Mutating an antibody Fv against a MOSC domain protein

This site asks a binder to deal with two kinds of chemistry at once: an arginine-rich loop, and neighbouring strands that mix small hydrophobic side chains with acidic ones. Covering charged groups costs hydration, which new interactions have to repay. The target was a MOSC domain-containing protein from an Acidimicrobiia bacterium. All structures and binding changes here came from computation, and none was checked by experiment.

Target sequence: MAHVTGIHISEDTWPGRPHSVEEVEAIAGQGLVGDRKFGARRQISIVSTEELDEAAAKLGDAIPMGSTRRQITISEGRFTREPGSAIRLGDVVVEVAGDCSPCDEMEESVGPGARAALVQLGGVVGAIVEGGVIRVGDPVEFE

Starting Fv: VH: EVQLVESGGGLMRPGGSLKLSCAASGFTFSDYYMSWVRQTPEKRLEWVAYISWNSNLKYYADTEKGRFTISRDNAKNTLYLQLSSLKIEDTAMYYCVRDTLNDGEFDYWGQGTSVTVSS VL: DIKMTQSPSSMYASLGERVTFTCKASQDFGGYLSWFQQRPGKSPKTLIYRTSRLADGVPSRFSGSGSGQDYSLTISSLEYEDMGVYFCLQNLYTPLTFGGGTKLELK

Computed backbone of the complex, before any changes:
């Protein structure tokens, strides 16, 4: 069963370095409390270890947890990017809003070639439709 | 090629209502957020609203007014803006804008449709 | 709300000159700043996104820079088709907010 394996928050101005936390409050319509993107249009980003392992194989190198700059890492699963997709993280419900596109900041964090390796494997961005507290270890359901 | 064509503008009296439409073509409409942006007679640009690709999230520049409603019909590749309780200060050119989340935000703009509110 | 201030409201320059537009924000928004050009009688067109990234089809004479609260758009060598009004936008926090614009006219 999929579960939350990591939570990474960045409080610093751009470009901040993420640090791991054991839990985070998610506010519907706003984002993760304490993260610099709180109140932003992109409320939450989620990546899976299953997709990252595939990307690491394409890259030929490890991709450390948190290096992709995604906020929530889950143990397994492959995302659909279809309209109406939802992900439950414990009591929190996220509606998938789209692919989380690789960017220059992500490539600087992970290393050369990461942008190409993470195409369609770098997770999704979403909107929080039901808030709560997300904790490392929380169950993950694809709805 | 990406095309956005607005329609439905016109002359209105205060208190009236209009529904603006934006026909989209040349891209997969349901993969994008969409925005409305207006330009006042003083040439200021004002963001009005955006809507998520499946309509589950809608945001407005002035939620206390409650006068405008953004909507979309992905089967018809059409974005809408319902303007109600119109005021003179709503006089503007209304632009339909393709709205990306990751890169190139507001990357394509329509030609606009004119709304004039006068008594 | 994040206020975006562009000044001056208008400027004059000659063909071939280097022109710089400025945009100042009331607070940091992570560099999600876009620049738009509106030529006379036309709808706005996106020039720059994410502070410094050139939109597709935009000539390389345009460049953007900045961080924190202070941002610039530069035209390295002014051409006739560059006349118009230039707007900035912070595109991270709702409500999304535009600057007031700077009108560029030829001498």
């Amino acid at each position: 069963m999929a579960h939350v394996t990591g939570i990474h928050i960045s409080e610093d101005t751009w470009p901040g370095r993420p640090h791991s936390v054991e839990e985070v409050e998610a506010i519907a319509g706003q984002g993760l409390v304490g993260d610099r993107k709180f109140g932003a249009r992109r409320q939450i980003s989620i990546v899976s270890t299953e997709e990252l392992d595939e990307a690491a194989a394409k890259l030929g190198d490890a991709i450390p947890m948190g290096s992709t700059r995604r906020q929530i890492t889950i143990s397994e699963g492959r995302f659909t990017r279809e309209p109406g997709s939802a992900i439950r993280l414990g009591d929190v419900v996220v509606e998938v809003a789209g692919d989380c596109s690789p960017c220059d900041e992500m490539e600087e964090s992970v290393g050369p070639g990461a942008r190409a390796a993470l195409v369609q494997l770098g997770g999704v961005v979403g909107a929080i439709v039901e808030g709560g507290v997300i904790r490392v270890g929380d169950p993950v359901e694809f709805e | 090629e990406v095309q956005l064509v607005e329609s439905g503008g016109g002359l209105m009296r205060p208190g009236g209502s209009l529904k603006l439409s934006c026909a989209a073509s040349g891209f997969t409409f349901s993969d994008y957020y969409m925005s409305w942006v207006r330009q006042t007679p003083e040439k200021r640009l004002e963001w009005v609203a955006y809507i998520s690709w499946n309509s589950n999230l809608k945001y407005y520049a002035d939620t206390e007014k409650g006068r405008f409603t953004i909507s979309r019909d992905n089967a018809k590749n059409t974005l809408y803006l319902q303007l109600s309780s119109l005021k003179i200060e709503d006089t503007a050119m209304y632009y339909c804008v393709r709205d990306t989340l990751n890169d190139g935000e507001f990357d394509y703009w329509g030609q606009g449709t004119s709304v004039t509110v006068s008594s | 709300d994040i206020k975006m201030t562009q000044s001056p409201s208008s400027m004059y320059a000659s063909l071939g000159e280097r022109v710089t537009f400025t945009c100042k924000a009331s607070q940091d928004f992570g560099g999600y700043l876009s620049w738009f050009q509106q030529r006379p009688g036309k709808s706005p067109k996106t020039l720059i996104y994410r502070t410094s990234r050139l939109a597709d089809g935009v000539p390389s004479r345009f460049s953007g820079s900045g961080s924190g609260q202070d941002y610039s758009l530069t035209i390295s060598s002014l051409e006739y088709e560059d006349m118009g009004v230039y707007f900035c936008l912070q595109n991270l926090y709702t409500p999304l907010t535009f600057g007031g614009g700077t009108k560029l006219e030829l001498k």

Numbering is sequential along each chain. Binder residues are marked VH or VL, and unmarked residues belong to the target. Each variant was made from, and compared with, the best design so far, called the reference.

At the start, VH Asp99 formed a salt bridge with Arg41, while VH Tyr50, VH Leu101 and VL Leu96 packed around that arginine. CDR-L3 ran along its loop, and CDR-H2 covered the strands near Glu95.

VL Gly31Asp with VL Asn91Asp was predicted to be advantageous, and the pair became part of the reference. In CDR-L3, VL Asn91 had hydrogen bonded to Arg41. The aspartate formed salt bridges with both Arg41 and Arg42, plus a backbone hydrogen bond to Arg42. VL Asp31, in CDR-L1, only grazed Cys103. Charge pairing with the arginines is the likelier explanation, although the mutations were not separated.

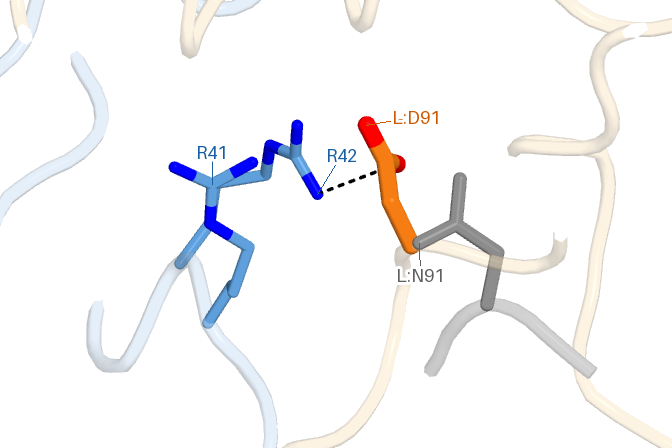
VL Asn91Asp beside Arg41 and Arg42, with the old side chain in gray, the new one in orange and target residues in blue. Each close-up shows one of several predicted models, with close polar atoms joined by dashes; the description keeps to bonds found in a majority of the models.

VH Ser30Arg left computed binding about level and was not kept. Neither side chain held a steady target contact from this CDR-H1 position, so the added charge had no evident partner.

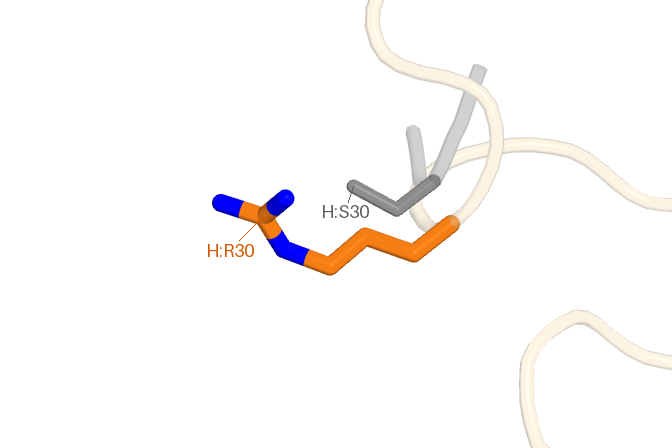
VH Ser30Arg, with no target residue near enough to draw.

VH Gly104Ala was predicted to be tolerated, and the reference stayed unchanged. The glycine in CDR-H3 had no lasting contact, and the new methyl only brushed Arg42. VL Thr94 gained a hydrogen bond to the Gly39 backbone, with no clear net benefit.

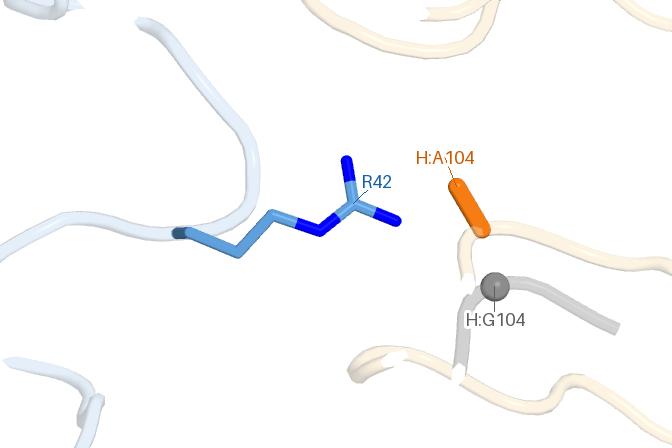
VH Gly104Ala near Arg42.

With VH Ser30Gln and VL Asp91Ser, computed binding went down, and both were dropped. VH Gln30 stayed clear of the target. VL Ser91 kept the backbone hydrogen bond to Arg42 but lost both salt bridges. Since VH position 30 had already accepted arginine, the missing carboxylate was probably responsible.

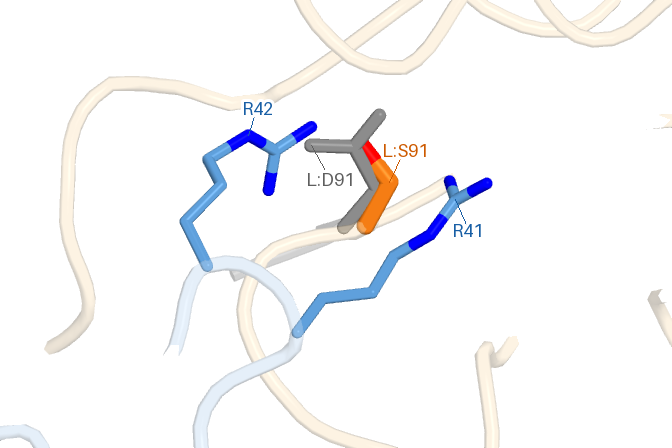
VL Asp91Ser beside Arg41 and Arg42.

VL Leu92Phe outperformed the reference in silico and was carried forward. In the reference, the leucine's only steady contact was a backbone-to-backbone hydrogen bond with Arg41. Phenylalanine preserved it and also packed against Ala40, suggesting that the ring covered this part of the loop more effectively.

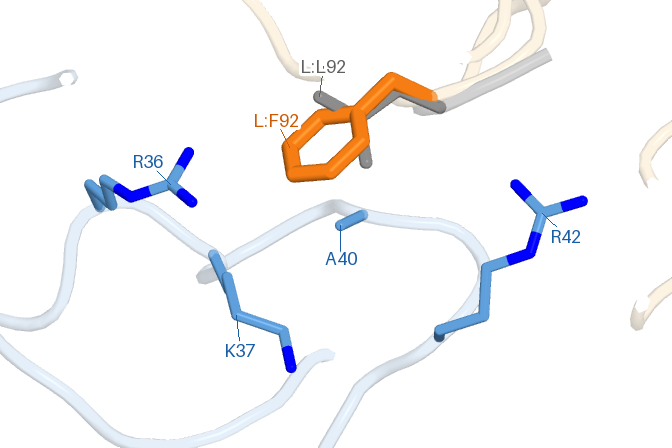
VL Leu92Phe among Arg36, Lys37, Ala40 and Arg42.

The combination of VL Tyr32Gln and VL Tyr93Val was predicted to be severely damaging and was discarded. VL position 32 traded packing on Arg42 for a hydrogen bond to it. VL Tyr93 had hydrogen bonded to the Arg36 backbone and rested on Ala40, whereas the short, nonpolar valine met only Gly39. Contacts from VH Leu57, VH Tyr59 and VL Asp91 also disappeared. Removing two rings may have unsettled the wider interface, but their shares cannot be assigned.

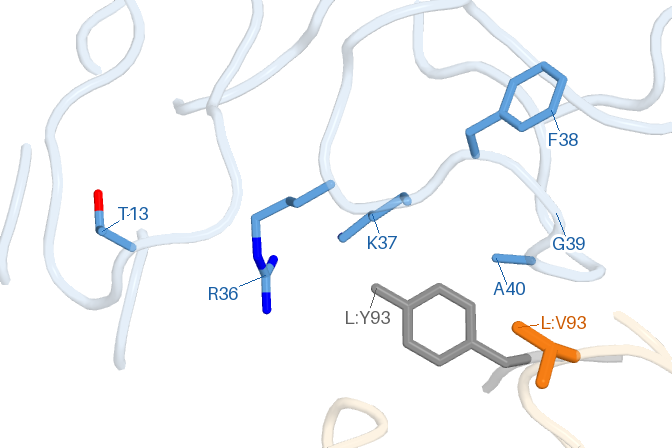
VL Tyr93Val against the loop from Arg36 to Ala40, with Thr13 nearby.

Computed binding fell sharply with VH Asn56Gln plus VL Leu96Phe, so neither was retained. VH Asn56, in CDR-H2, had hydrogen bonded to Glu95, while the longer glutamine made only glancing contact with Glu95 and Val129. VL Phe96 packed on Arg41 as leucine had, and VH Glu105 gained a salt bridge to Arg42. A misplaced amide or crowding around Arg41 could each explain the drop.

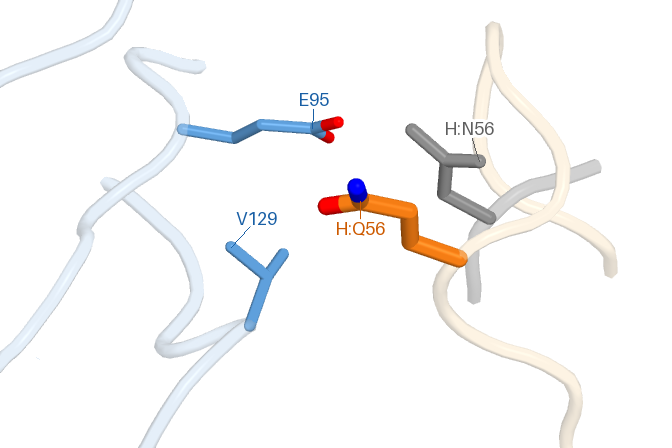
VH Asn56Gln near Glu95 and Val129.

For VH Tyr59Leu, the prediction was essentially unchanged, and tyrosine stayed. It had packed on Gly29 and hydrogen bonded to Gln43, both of which leucine hardly reached. Elsewhere in CDR-H2, VH Trp53 and VH Asn56 gained contacts while VH Leu57 lost some, so rearrangement may have compensated.

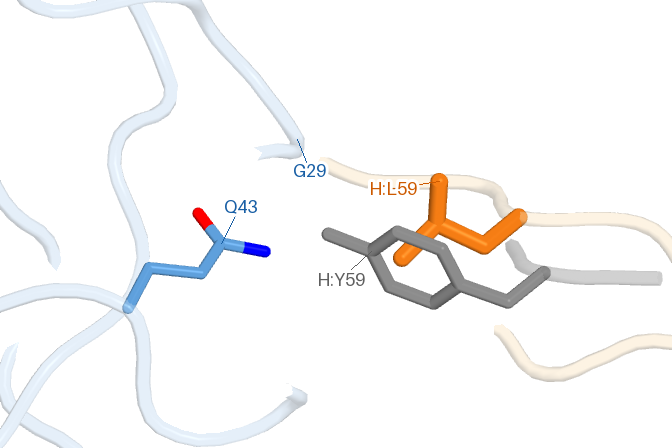
VH Tyr59Leu next to Gly29 and Gln43.

VH Trp53Tyr raised computed binding and entered the reference. Tryptophan had lain across Pro83, Gly84 and Glu95. Tyrosine kept those contacts, packed on Ala97 and hydrogen bonded to its backbone. VH Ser52 also replaced VH Asn54 as a partner for Glu95. The smaller ring and its hydroxyl plausibly suited a strand surface with exposed backbone.

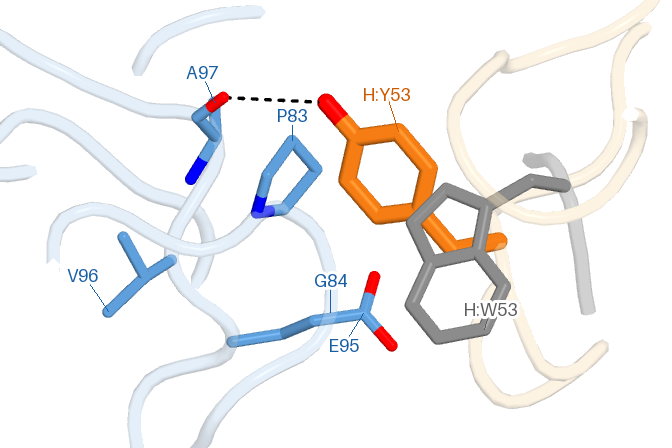
VH Trp53Tyr over Pro83, Gly84, Glu95, Val96 and Ala97.

VH Leu57Lys underperformed heavily in silico and was rejected. Leucine had packed on Val129, whereas lysine only skimmed Gly29, Ala127, Ile128 and Val129. VH Asn56 lost its hold on Val129 too, and hydrogen bonds gained elsewhere did not make up the difference. This largely nonpolar patch probably offered little to a charged amine.

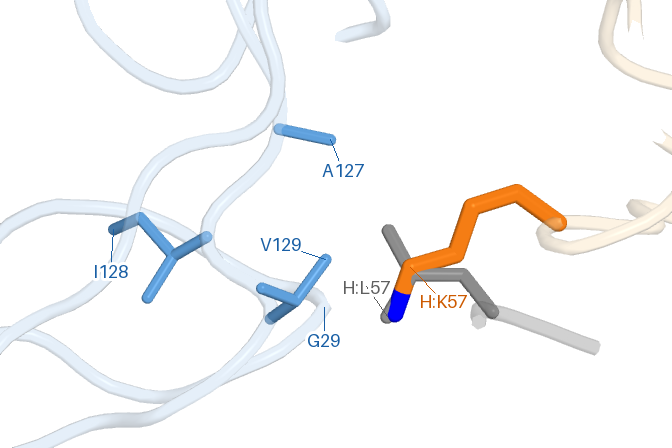
VH Leu57Lys near Gly29, Ala127, Ile128 and Val129.

Pairing VH Tyr53Trp with VH Asn102Lys was predicted to be damaging, and the reference stood. Tryptophan packed broadly but lacked the hydrogen bond to Ala97. In CDR-H3, VH Asn102 had packed on Ala97 and hydrogen bonded to the backbone of target Asp99, while lysine only lay against Gly98. The reversion fits the earlier preference for tyrosine, leaving the lysine's own effect uncertain.

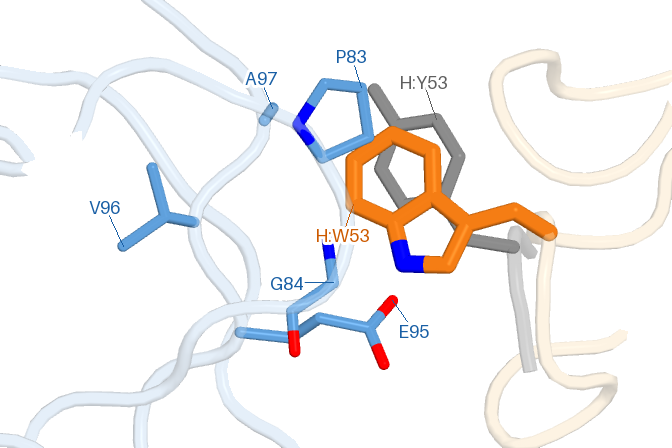
VH Tyr53Trp over Pro83, Gly84 and the stretch from Glu95 to Ala97.

VL Tyr32Asp made little difference to computed binding and was not adopted. A salt bridge to Arg42 replaced ring packing, but VL Asp91 lost its own salt bridge and backbone hydrogen bond to that arginine. The two carboxylates seemed to compete for one partner. This tolerance also hints that VL Tyr93 was the more important ring in the earlier double mutation.

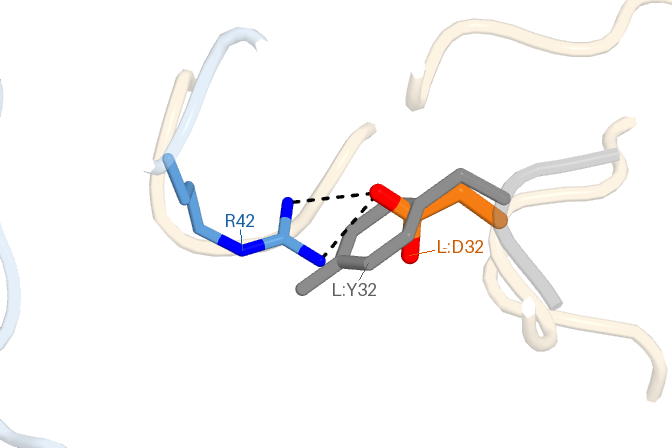
VL Tyr32Asp beside Arg42.

A large predicted loss followed VH Tyr33Ser, which was set aside. This CDR-H1 tyrosine had only lightly touched Arg41, Glu95 and Ala127, and serine made no steady contact, so direct contacts hardly explain the size of the effect. VH Tyr53, however, lost its grip on Ala97 and hydrogen bonded to the Gly84 backbone instead. VH Tyr33 may have been propping its neighbours in place.

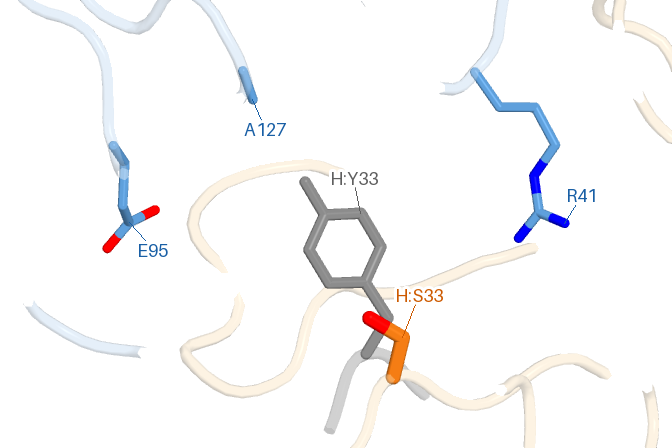
VH Tyr33Ser near Arg41, Glu95 and Ala127.

VH Asn102Asp underperformed in silico, so asparagine remained. Aspartate packed on Ala97 and Gly98 but lost the hydrogen bond to the backbone of target Asp99, as lysine had. A carboxylate cannot donate a hydrogen bond as the amide can, and the nearby target acid may also have repelled it.

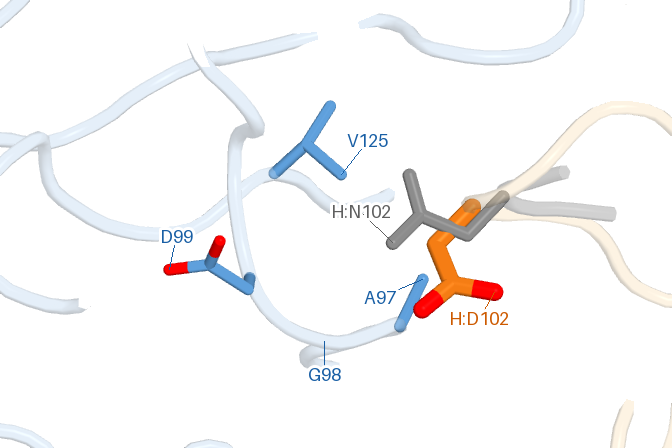
VH Asn102Asp near target Ala97, Gly98, Asp99 and Val125.

VH Tyr53Phe together with VH Leu101Asp sent computed binding steeply down, and neither was kept. Phenylalanine preserved the packing but had no hydroxyl for the Ala97 backbone. VH Asp101, in CDR-H3, gained salt bridges to Arg41 and Arg42 while losing leucine's packing on Arg42. Burying another acid where VH Asp99 and VL Asp91 already served the arginines may have been costly, though neither mutation was tested alone.

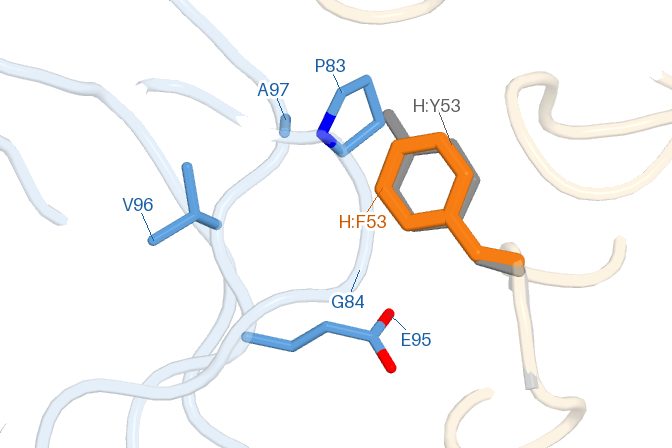
VH Tyr53Phe over Pro83, Gly84, Glu95, Val96 and Ala97.

VL Phe92Glu was predicted to be tolerated, without displacing the reference. Glutamate kept the Ala40 packing and the backbone bond to Arg41, and exchanged packing on Lys37 for salt bridges to Lys37 and Arg42. Hydrogen bonds from VH Tyr53 and VL Thr94 were lost, so gains and losses may have cancelled.

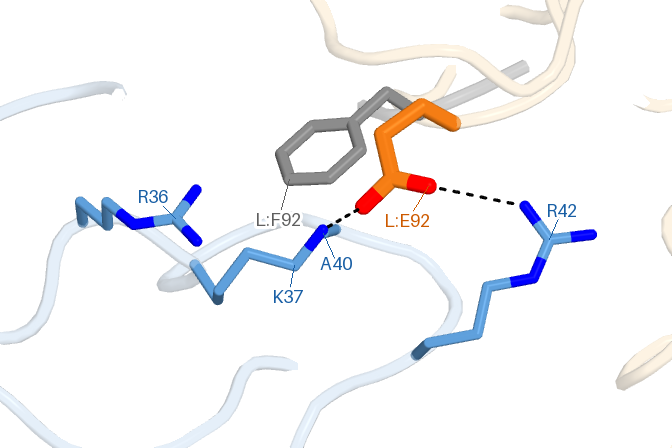
VL Phe92Glu among Arg36, Lys37, Ala40 and Arg42.

The best design overall carried VH Trp53Tyr, VL Gly31Asp, VL Asn91Asp and VL Leu92Phe. Its predicted binding was far better than that of the starting Fv, and its interface was modelled with confidence.

Final Fv: VH: EVQLVESGGGLMRPGGSLKLSCAASGFTFSDYYMSWVRQTPEKRLEWVAYISYNSNLKYYADTEKGRFTISRDNAKNTLYLQLSSLKIEDTAMYYCVRDTLNDGEFDYWGQGTSVTVSS VL: DIKMTQSPSSMYASLGERVTFTCKASQDFGDYLSWFQQRPGKSPKTLIYRTSRLADGVPSRFSGSGSGQDYSLTISSLEYEDMGVYFCLQDFYTPLTFGGGTKLELK

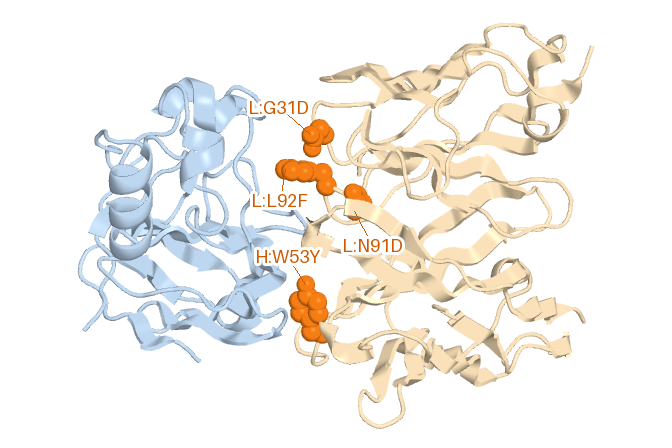
The final complex, with the target in pale blue, the binder in pale orange and side chains that differ from the start as orange spheres.

For this target, the predictions favor meeting Arg41 and Arg42 with acids at VL 91 and VH 99, surrounded by packing from VH Tyr50, VH Leu101 and VL Leu96. Along the same loop, they favor phenylalanine or glutamate at VL 92 and, less certainly, tyrosine at VL 93. On the strands, they favor tyrosine at VH 53 and neutral asparagine at VH 102 to reach the target backbone, short polar side chains at VH 52 and VH 56 for Glu95, and leucine at VH 57 against Val129. They argue against shrinking VH Tyr33, placing lysine on the Val129 patch or putting a charge at VH 102. Once the arginines had partners, further acids around them brought no predicted gain.